Mutants of a minibinder against a TonB C-terminal domain-containing protein from Luteimonas

Target sequence: MNACRSLASGLVIAALAGCASTERAVGKRMILPPSAARMTLEDRQAFLMAVPIEAPLPTYPQDDARGDGMTEVCVEFIVGEQGAVTEATPAYGVDSCAAQPHPAFVAAAVDAVRRWTFFGAAVCEFPEGVERTADCSGEDVVVRPVAIRLMYAFSFERRGGKARVGARPSDD

Starting binder sequence: DLLEIVLEMIGKDPDNYLKILKELEEKYGLSPTKAYYLVHIAYTEYYLKNFDEEEKEFYLNYKKYFA

All structures and binding outcomes described here were computed, and none was measured.

The first mutant combined Tyr17Gln, Tyr65Gly and Phe66Leu. Binder Tyr17 had rested on target Ile53 and Phe119, Tyr65 on Leu32, and Phe66 on Met39 and Phe47. These mutations were expected to lower affinity. The binder could not be placed reliably, so the loss of aromatic surface was only a possible cause.

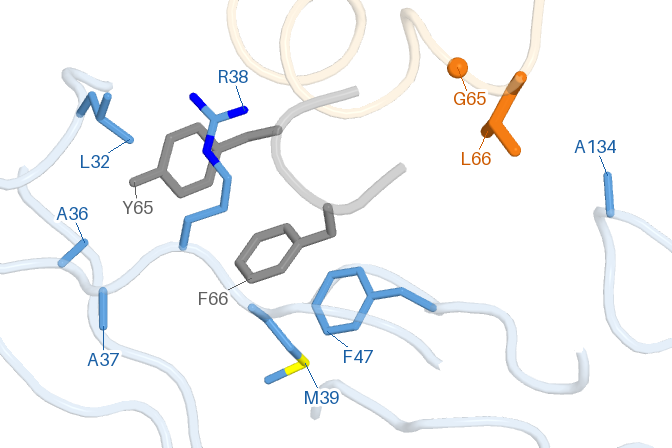
Phe66Leu and Tyr65Gly overlaid on the earlier pose near target Leu32, Met39 and Phe47, with old side chains gray, new ones orange and target residues blue. The close-ups each come from a single predicted structure, whose polar contacts are dashed; only those that persist from model to model count as bonds in the text.

Asp15Ser, Thr33Ser and Tyr59Ile came next. Binder Asp15 had grazed target Ile53 and Glu54, Thr33 had no stable contact, and Tyr59 lay against Met30 and Met49. Carrying these mutations, the binder was predicted to bind far better, and it became the best design so far. Ser33 packed against target Val142 and Val143 and hydrogen-bonded to the Val143 backbone, while Ser15 and Ile59 made only glancing contacts. The small hydroxyl side chain may have suited this strand, although its contribution was not isolated.

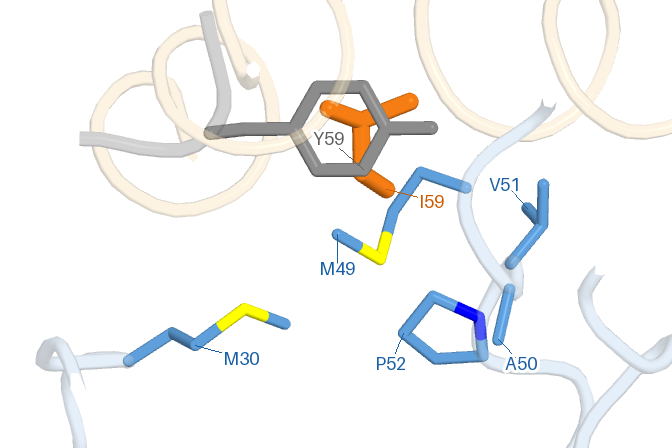
Tyr59Ile beside target Met30, Met49 and Pro52.

Phe58Ser removed a binder ring that lay on target Met30 and Leu32. The mutant was predicted to bind about as readily as before and was not kept. Ser58 touched target Arg29 and Met30 and hydrogen-bonded to the Met30 backbone, while binder Tyr65 and Ala67 gained backbone bonds to target Met39. These may have offset the lost ring.

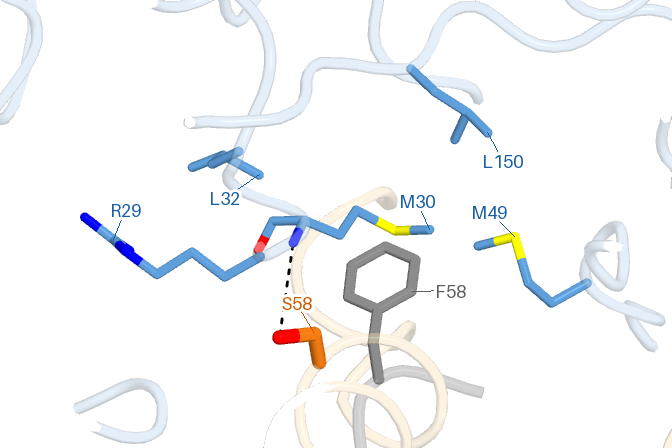
Phe58Ser beside target Arg29, Met30 and Leu32.

Tyr37His, Asp52Thr and Tyr65Glu were tested together. Binder Tyr37 had covered target Leu48 and Asp135 to Ser137, hydrogen-bonding to Asp135 and the Cys136 backbone; Tyr65 touched Leu32, and Asp52 had no lasting partner. The combination was expected to reduce affinity. His37 bonded to the backbone of target Asp135 instead of its side chain and left Leu48, while Thr52 stayed unengaged. A salt bridge from Glu65 to target Arg38 apparently did not compensate.

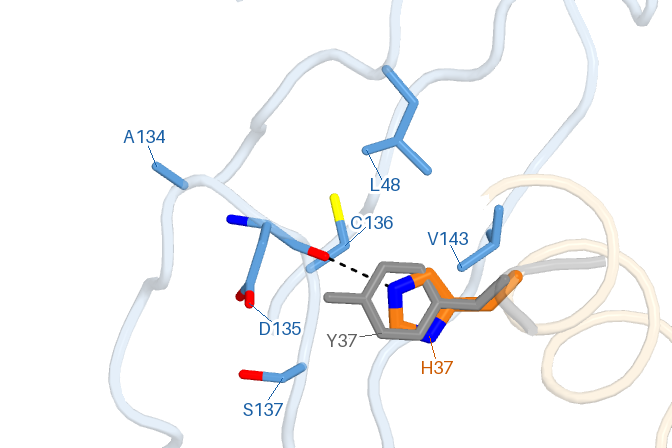
Tyr37His near target Leu48, Asp135, Cys136 and Val143.

Tyr36Leu replaced a helix 3 residue that contacted target Phe119, Ala122, Val143 and Pro145 and hydrogen-bonded to the Gly120 backbone. With it, the binder was predicted to bind like the best design so far, which was retained. Leu36 lost the bond but still packed on target Phe119, Val143 and Pro145, suggesting that nonpolar coverage mattered more than the hydroxyl.

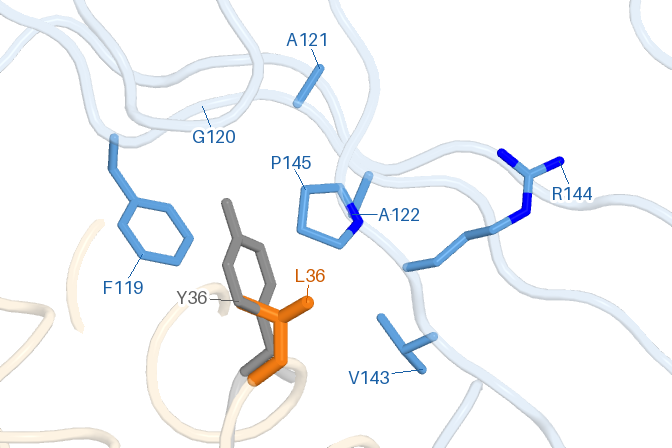
Tyr36Leu among target Phe119, Gly120, Val143 and Pro145.

Glu55Met altered a helix 4 residue that rested against target Lys28. The mutant was predicted to bind more readily and was carried forward. Met55 settled against target Met30, Met49 and Pro52, and binder Phe51 gained contact with target Val51 and Pro52. A flexible, nonpolar side chain probably suited this hydrophobic patch.

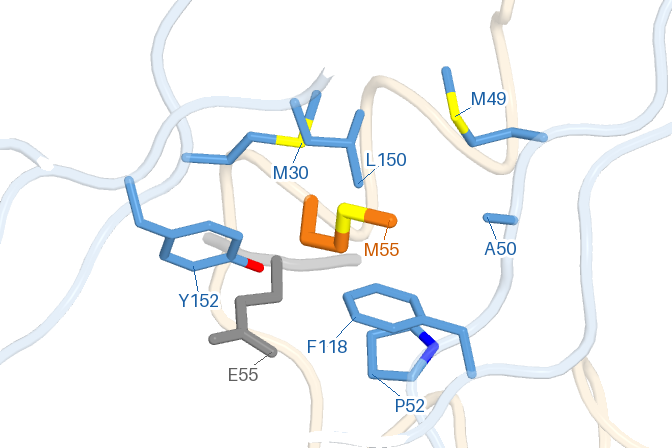
Glu55Met beside target Met30, Met49 and Pro52.

Pro14Ser, Leu21Phe and Phe66Trp followed. Binder Pro14 and Leu21 had only brushed target Ile53 and Phe119, respectively, whereas Phe66 sat against Met39, Thr40, Leu41 and Phe47. The mutations were expected to lower affinity sharply. Ser14 hydrogen-bonded to target Glu54 and Phe21 reached Phe119, but Trp66 moved to Pro33 and Met49, and binder Asp52 lost its contacts. The indole may have been too large for the phenylalanine's site, though any of the mutations could have contributed.

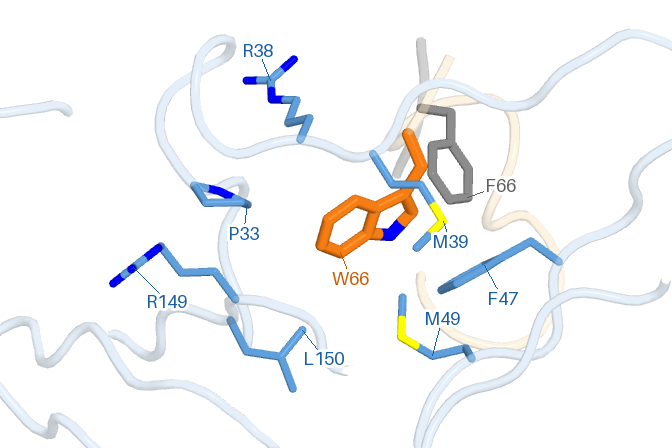
Phe66Trp near target Pro33, Met39, Phe47 and Met49.

Another mutant carried Phe51Tyr, Asp52Glu and Tyr65Arg. Binder Phe51 had lain on target Val51 and Pro52, and Asp52 had touched Arg29 and hydrogen-bonded to Tyr152 and the Met30 backbone. Tyr65 had contacted target Met30, Pro33, Arg38, Met49 and Ile148 and bonded to the Arg149 backbone. This binder was predicted to bind worse than the best design so far. The pose shifted, leaving Tyr51 bonded to the target's Ile53 backbone, Glu52 barely reaching Lys28, and Arg65 on Leu32. The new residues seemed unable to reproduce the earlier fit.

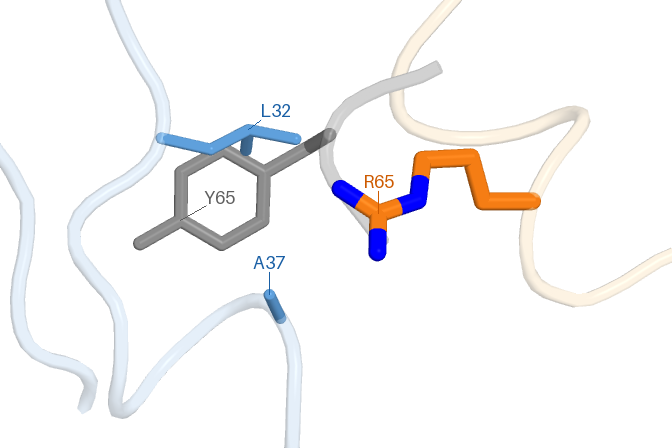
Tyr65Arg near target Leu32 and Ala37, with the old binder overlaid on the new pose.

Ser33Tyr enlarged the binder residue that lay on target Val142 and Val143 and bonded to the Val143 backbone. The binder was now predicted to bind much less readily. Tyr33 only skimmed target Val141 and Val143, and both the backbone bond and the bond from binder Tyr37 to target Asp135 disappeared. This single mutation suggested that a bulky ring could not sit so close to the strand.

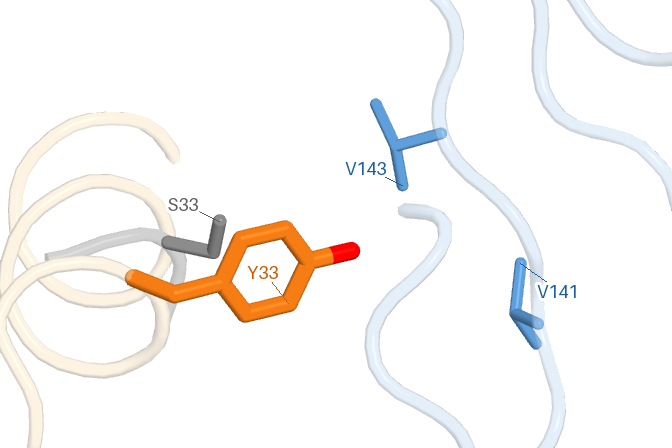
Ser33Tyr near target Val141 and Val143, with the old binder overlaid on the new pose.

Tyr17Pro, Tyr37Trp and Asp52Thr were then combined. Binder Tyr17 had packed against target Ile53 and Phe119 and hydrogen-bonded to the backbone of Gln82 and Gly83; Tyr37 had engaged Asp135 and its neighbors, and Asp52 had met Arg29, Met30 and Tyr152. A large fall in affinity was predicted. Pro17 kept the packing without the bonds, Trp37 bonded only to the target's Asp135 backbone, and Thr52 found no steady partner. Lost polar contacts, and perhaps proline straining helix 2, offered likely explanations.

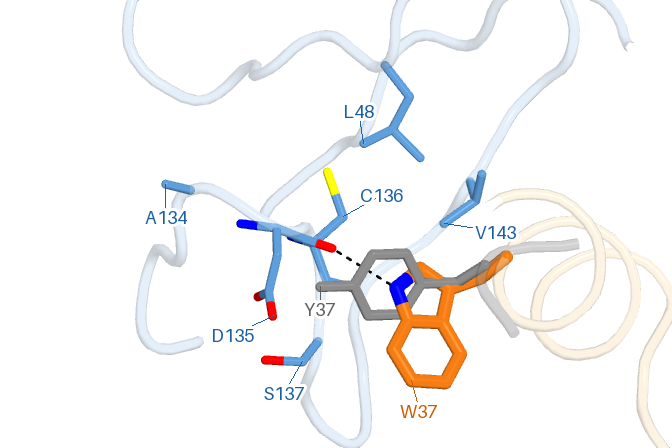
Tyr37Trp near target Asp135, Cys136, Ser137 and Val143.

Tyr17Ile, Tyr37Phe and Tyr62Ile replaced the same two tyrosines, with their bonds to target Gln82, Gly83, Asp135 and Cys136, and another that touched target Leu41, Ala46 and Phe47 and bonded to Arg132. Carrying them, the binder was predicted to bind far worse. Ile17 and Phe37 preserved the packing but made no hydrogen bonds, and Ile62 touched only target Met49. The hydroxyl groups therefore appeared important collectively, although the lost ring at position 62 may also have mattered.

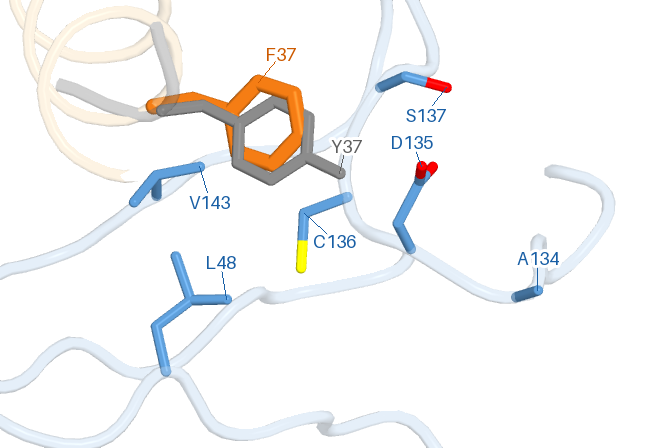
Tyr37Phe near target Leu48, Asp135, Cys136 and Ser137.

Tyr47Ala, Phe51Trp and Glu54Gln changed binder residues that had contacted, respectively, target Ile53, Val51 and Pro52, and Arg29 and Met30. The mutant was predicted to bind less readily. Ala47 scarcely reached target Val51, Trp51 moved along to Pro52, Ile53 and Ala55, and Gln54 touched Arg29 and Arg168. Binder Asp52 again lost its contacts, so the changes may have unseated this loop.

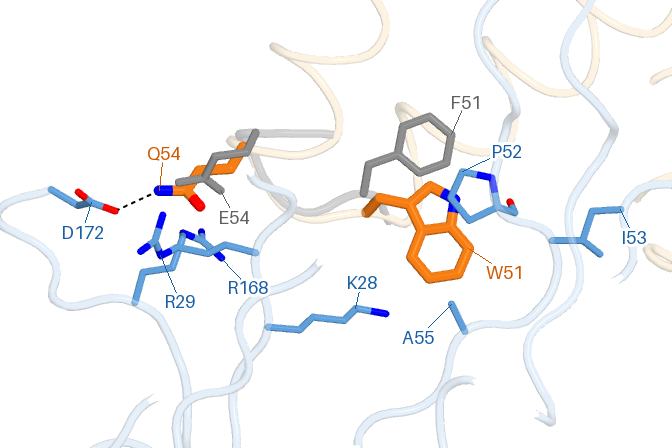
Glu54Gln and Phe51Trp near target Arg29, Pro52, Ile53 and Arg168.

Tyr37Arg, Val39Gly and Met55Glu were introduced together. Binder Tyr37 had bonded to target Asp135 and Cys136, Val39 had touched Phe119, and Met55 had lain on Met30, Met49 and Pro52. These mutations were expected to raise affinity, and the mutant became the best design so far. Arg37 formed a salt bridge with target Asp135 and bonded to its backbone, while Gly39 barely met Phe119. The restored Glu55 now formed a salt bridge with target Lys28 and a hydrogen bond with Tyr152. Charge pairing plausibly explained the gain, but because Glu55Met alone had been favorable, the reversal could not be credited by itself.

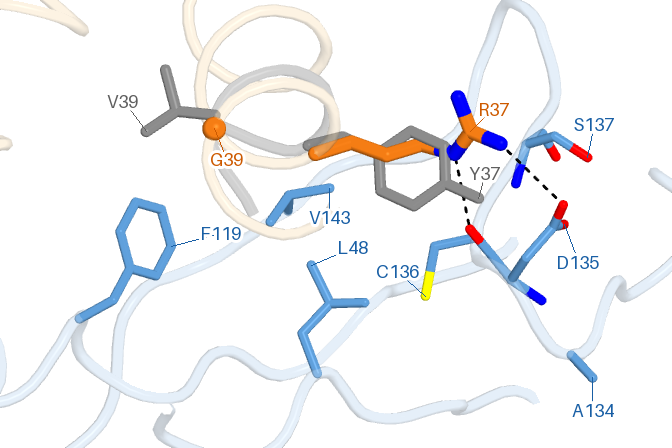
Tyr37Arg and Val39Gly near target Phe119, Asp135, Cys136 and Ser137.

Phe58Met revisited the binder ring on target Met30 and Leu32. With this mutation, the binder was predicted to bind worse than the best design so far. Met58 kept both partners, although binder Asp52 lost a salt bridge to target Lys28. Since serine had been tolerated in an earlier background, the local contacts did not explain the result.

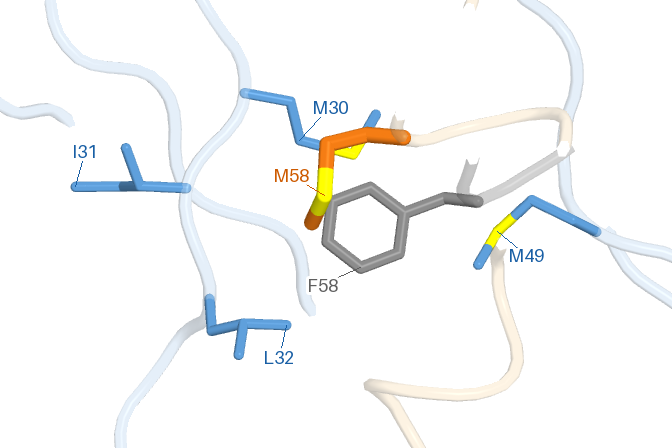
Phe58Met beside target Met30 and Leu32.

Pro14Ala, Phe51His and Glu55Lys were tested next. Binder Pro14 had grazed target Ile53 and Glu54, Phe51 had covered Val51 and Pro52, and Glu55 had engaged Lys28, Met30 and Tyr152. The mutant was predicted to bind less readily. Ala14 remained peripheral, and neither His51 nor Lys55 held a stable contact. Repulsion between Lys55 and target Lys28, and a more polar ring at position 51, were plausible causes.

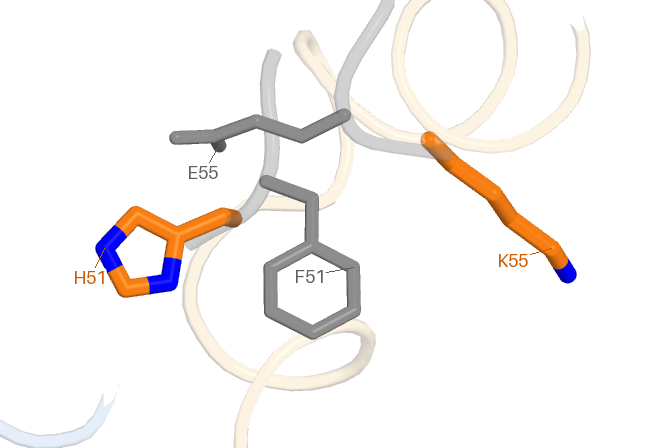
Glu55Lys and Phe51His, with the old binder overlaid on the new pose and no target residue near enough to be drawn.

Leu18Asp changed a helix 2 residue that rested on target Gln82. It was expected to leave affinity essentially intact and was not adopted. Asp18 made no persistent contact, suggesting that the leucine had contributed little.

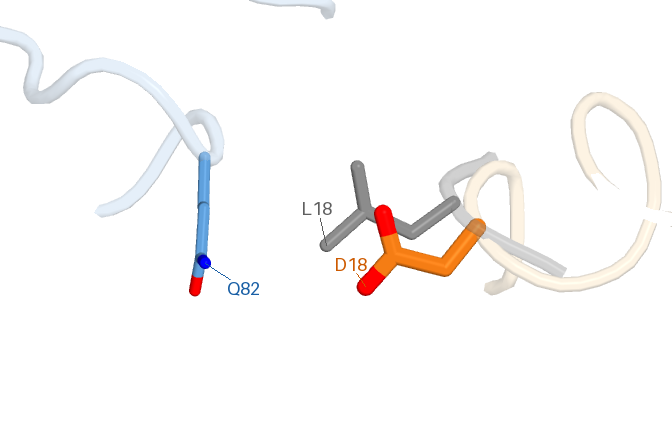
Leu18Asp near target Gln82.

The best design overall carried Asp15Ser, Thr33Ser, Tyr37Arg, Val39Gly and Tyr59Ile. Its interface was modelled with confidence, and it was predicted to bind far better than the starting binder.

Final binder sequence: DLLEIVLEMIGKDPSNYLKILKELEEKYGLSPSKAYRLGHIAYTEYYLKNFDEEEKEFILNYKKYFA

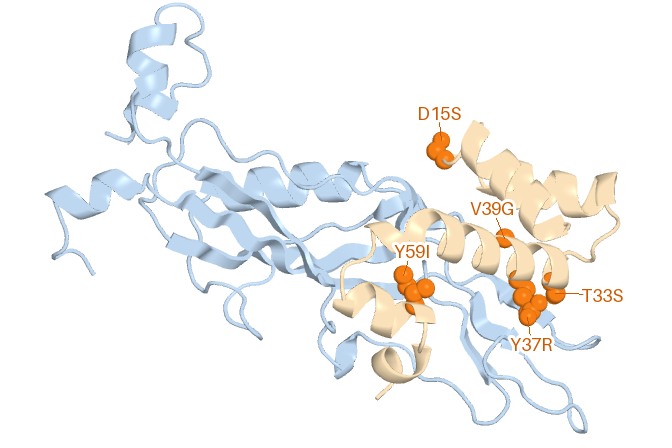
The final complex, with the target pale blue, the binder pale orange and side chains differing from the start as orange spheres.

Overall, the predictions favored a small hydrogen-bonding residue at binder position 33, against target Val143, and a large nonpolar one at 36, over Phe119 and Pro145. Binder His40, never varied, sat centrally against target Leu48, Val51 and Phe119. The favored designs also kept Tyr17 bonded to the backbone of target Gln82 and Gly83, Phe51 on target Val51 and Pro52, and binder Tyr62, Tyr65 and Phe66 on the surface around target Pro33, Met39, Leu41 and Phe47. They paired binder Arg37 with target Asp135, and binder Asp52 and Glu55 with target Lys28, although methionine also served at 55. Most of these preferences came from combined mutations and remained tentative.

The predictions most clearly disfavored tyrosine at binder position 33 and, less explicably, methionine at 58. Within combinations, they also argued against removing the tyrosines at 17, 62 and 65, placing histidine, tryptophan or phenylalanine at 37, replacing Phe51, Asp52 or Phe66, and putting lysine at 55 opposite target Lys28.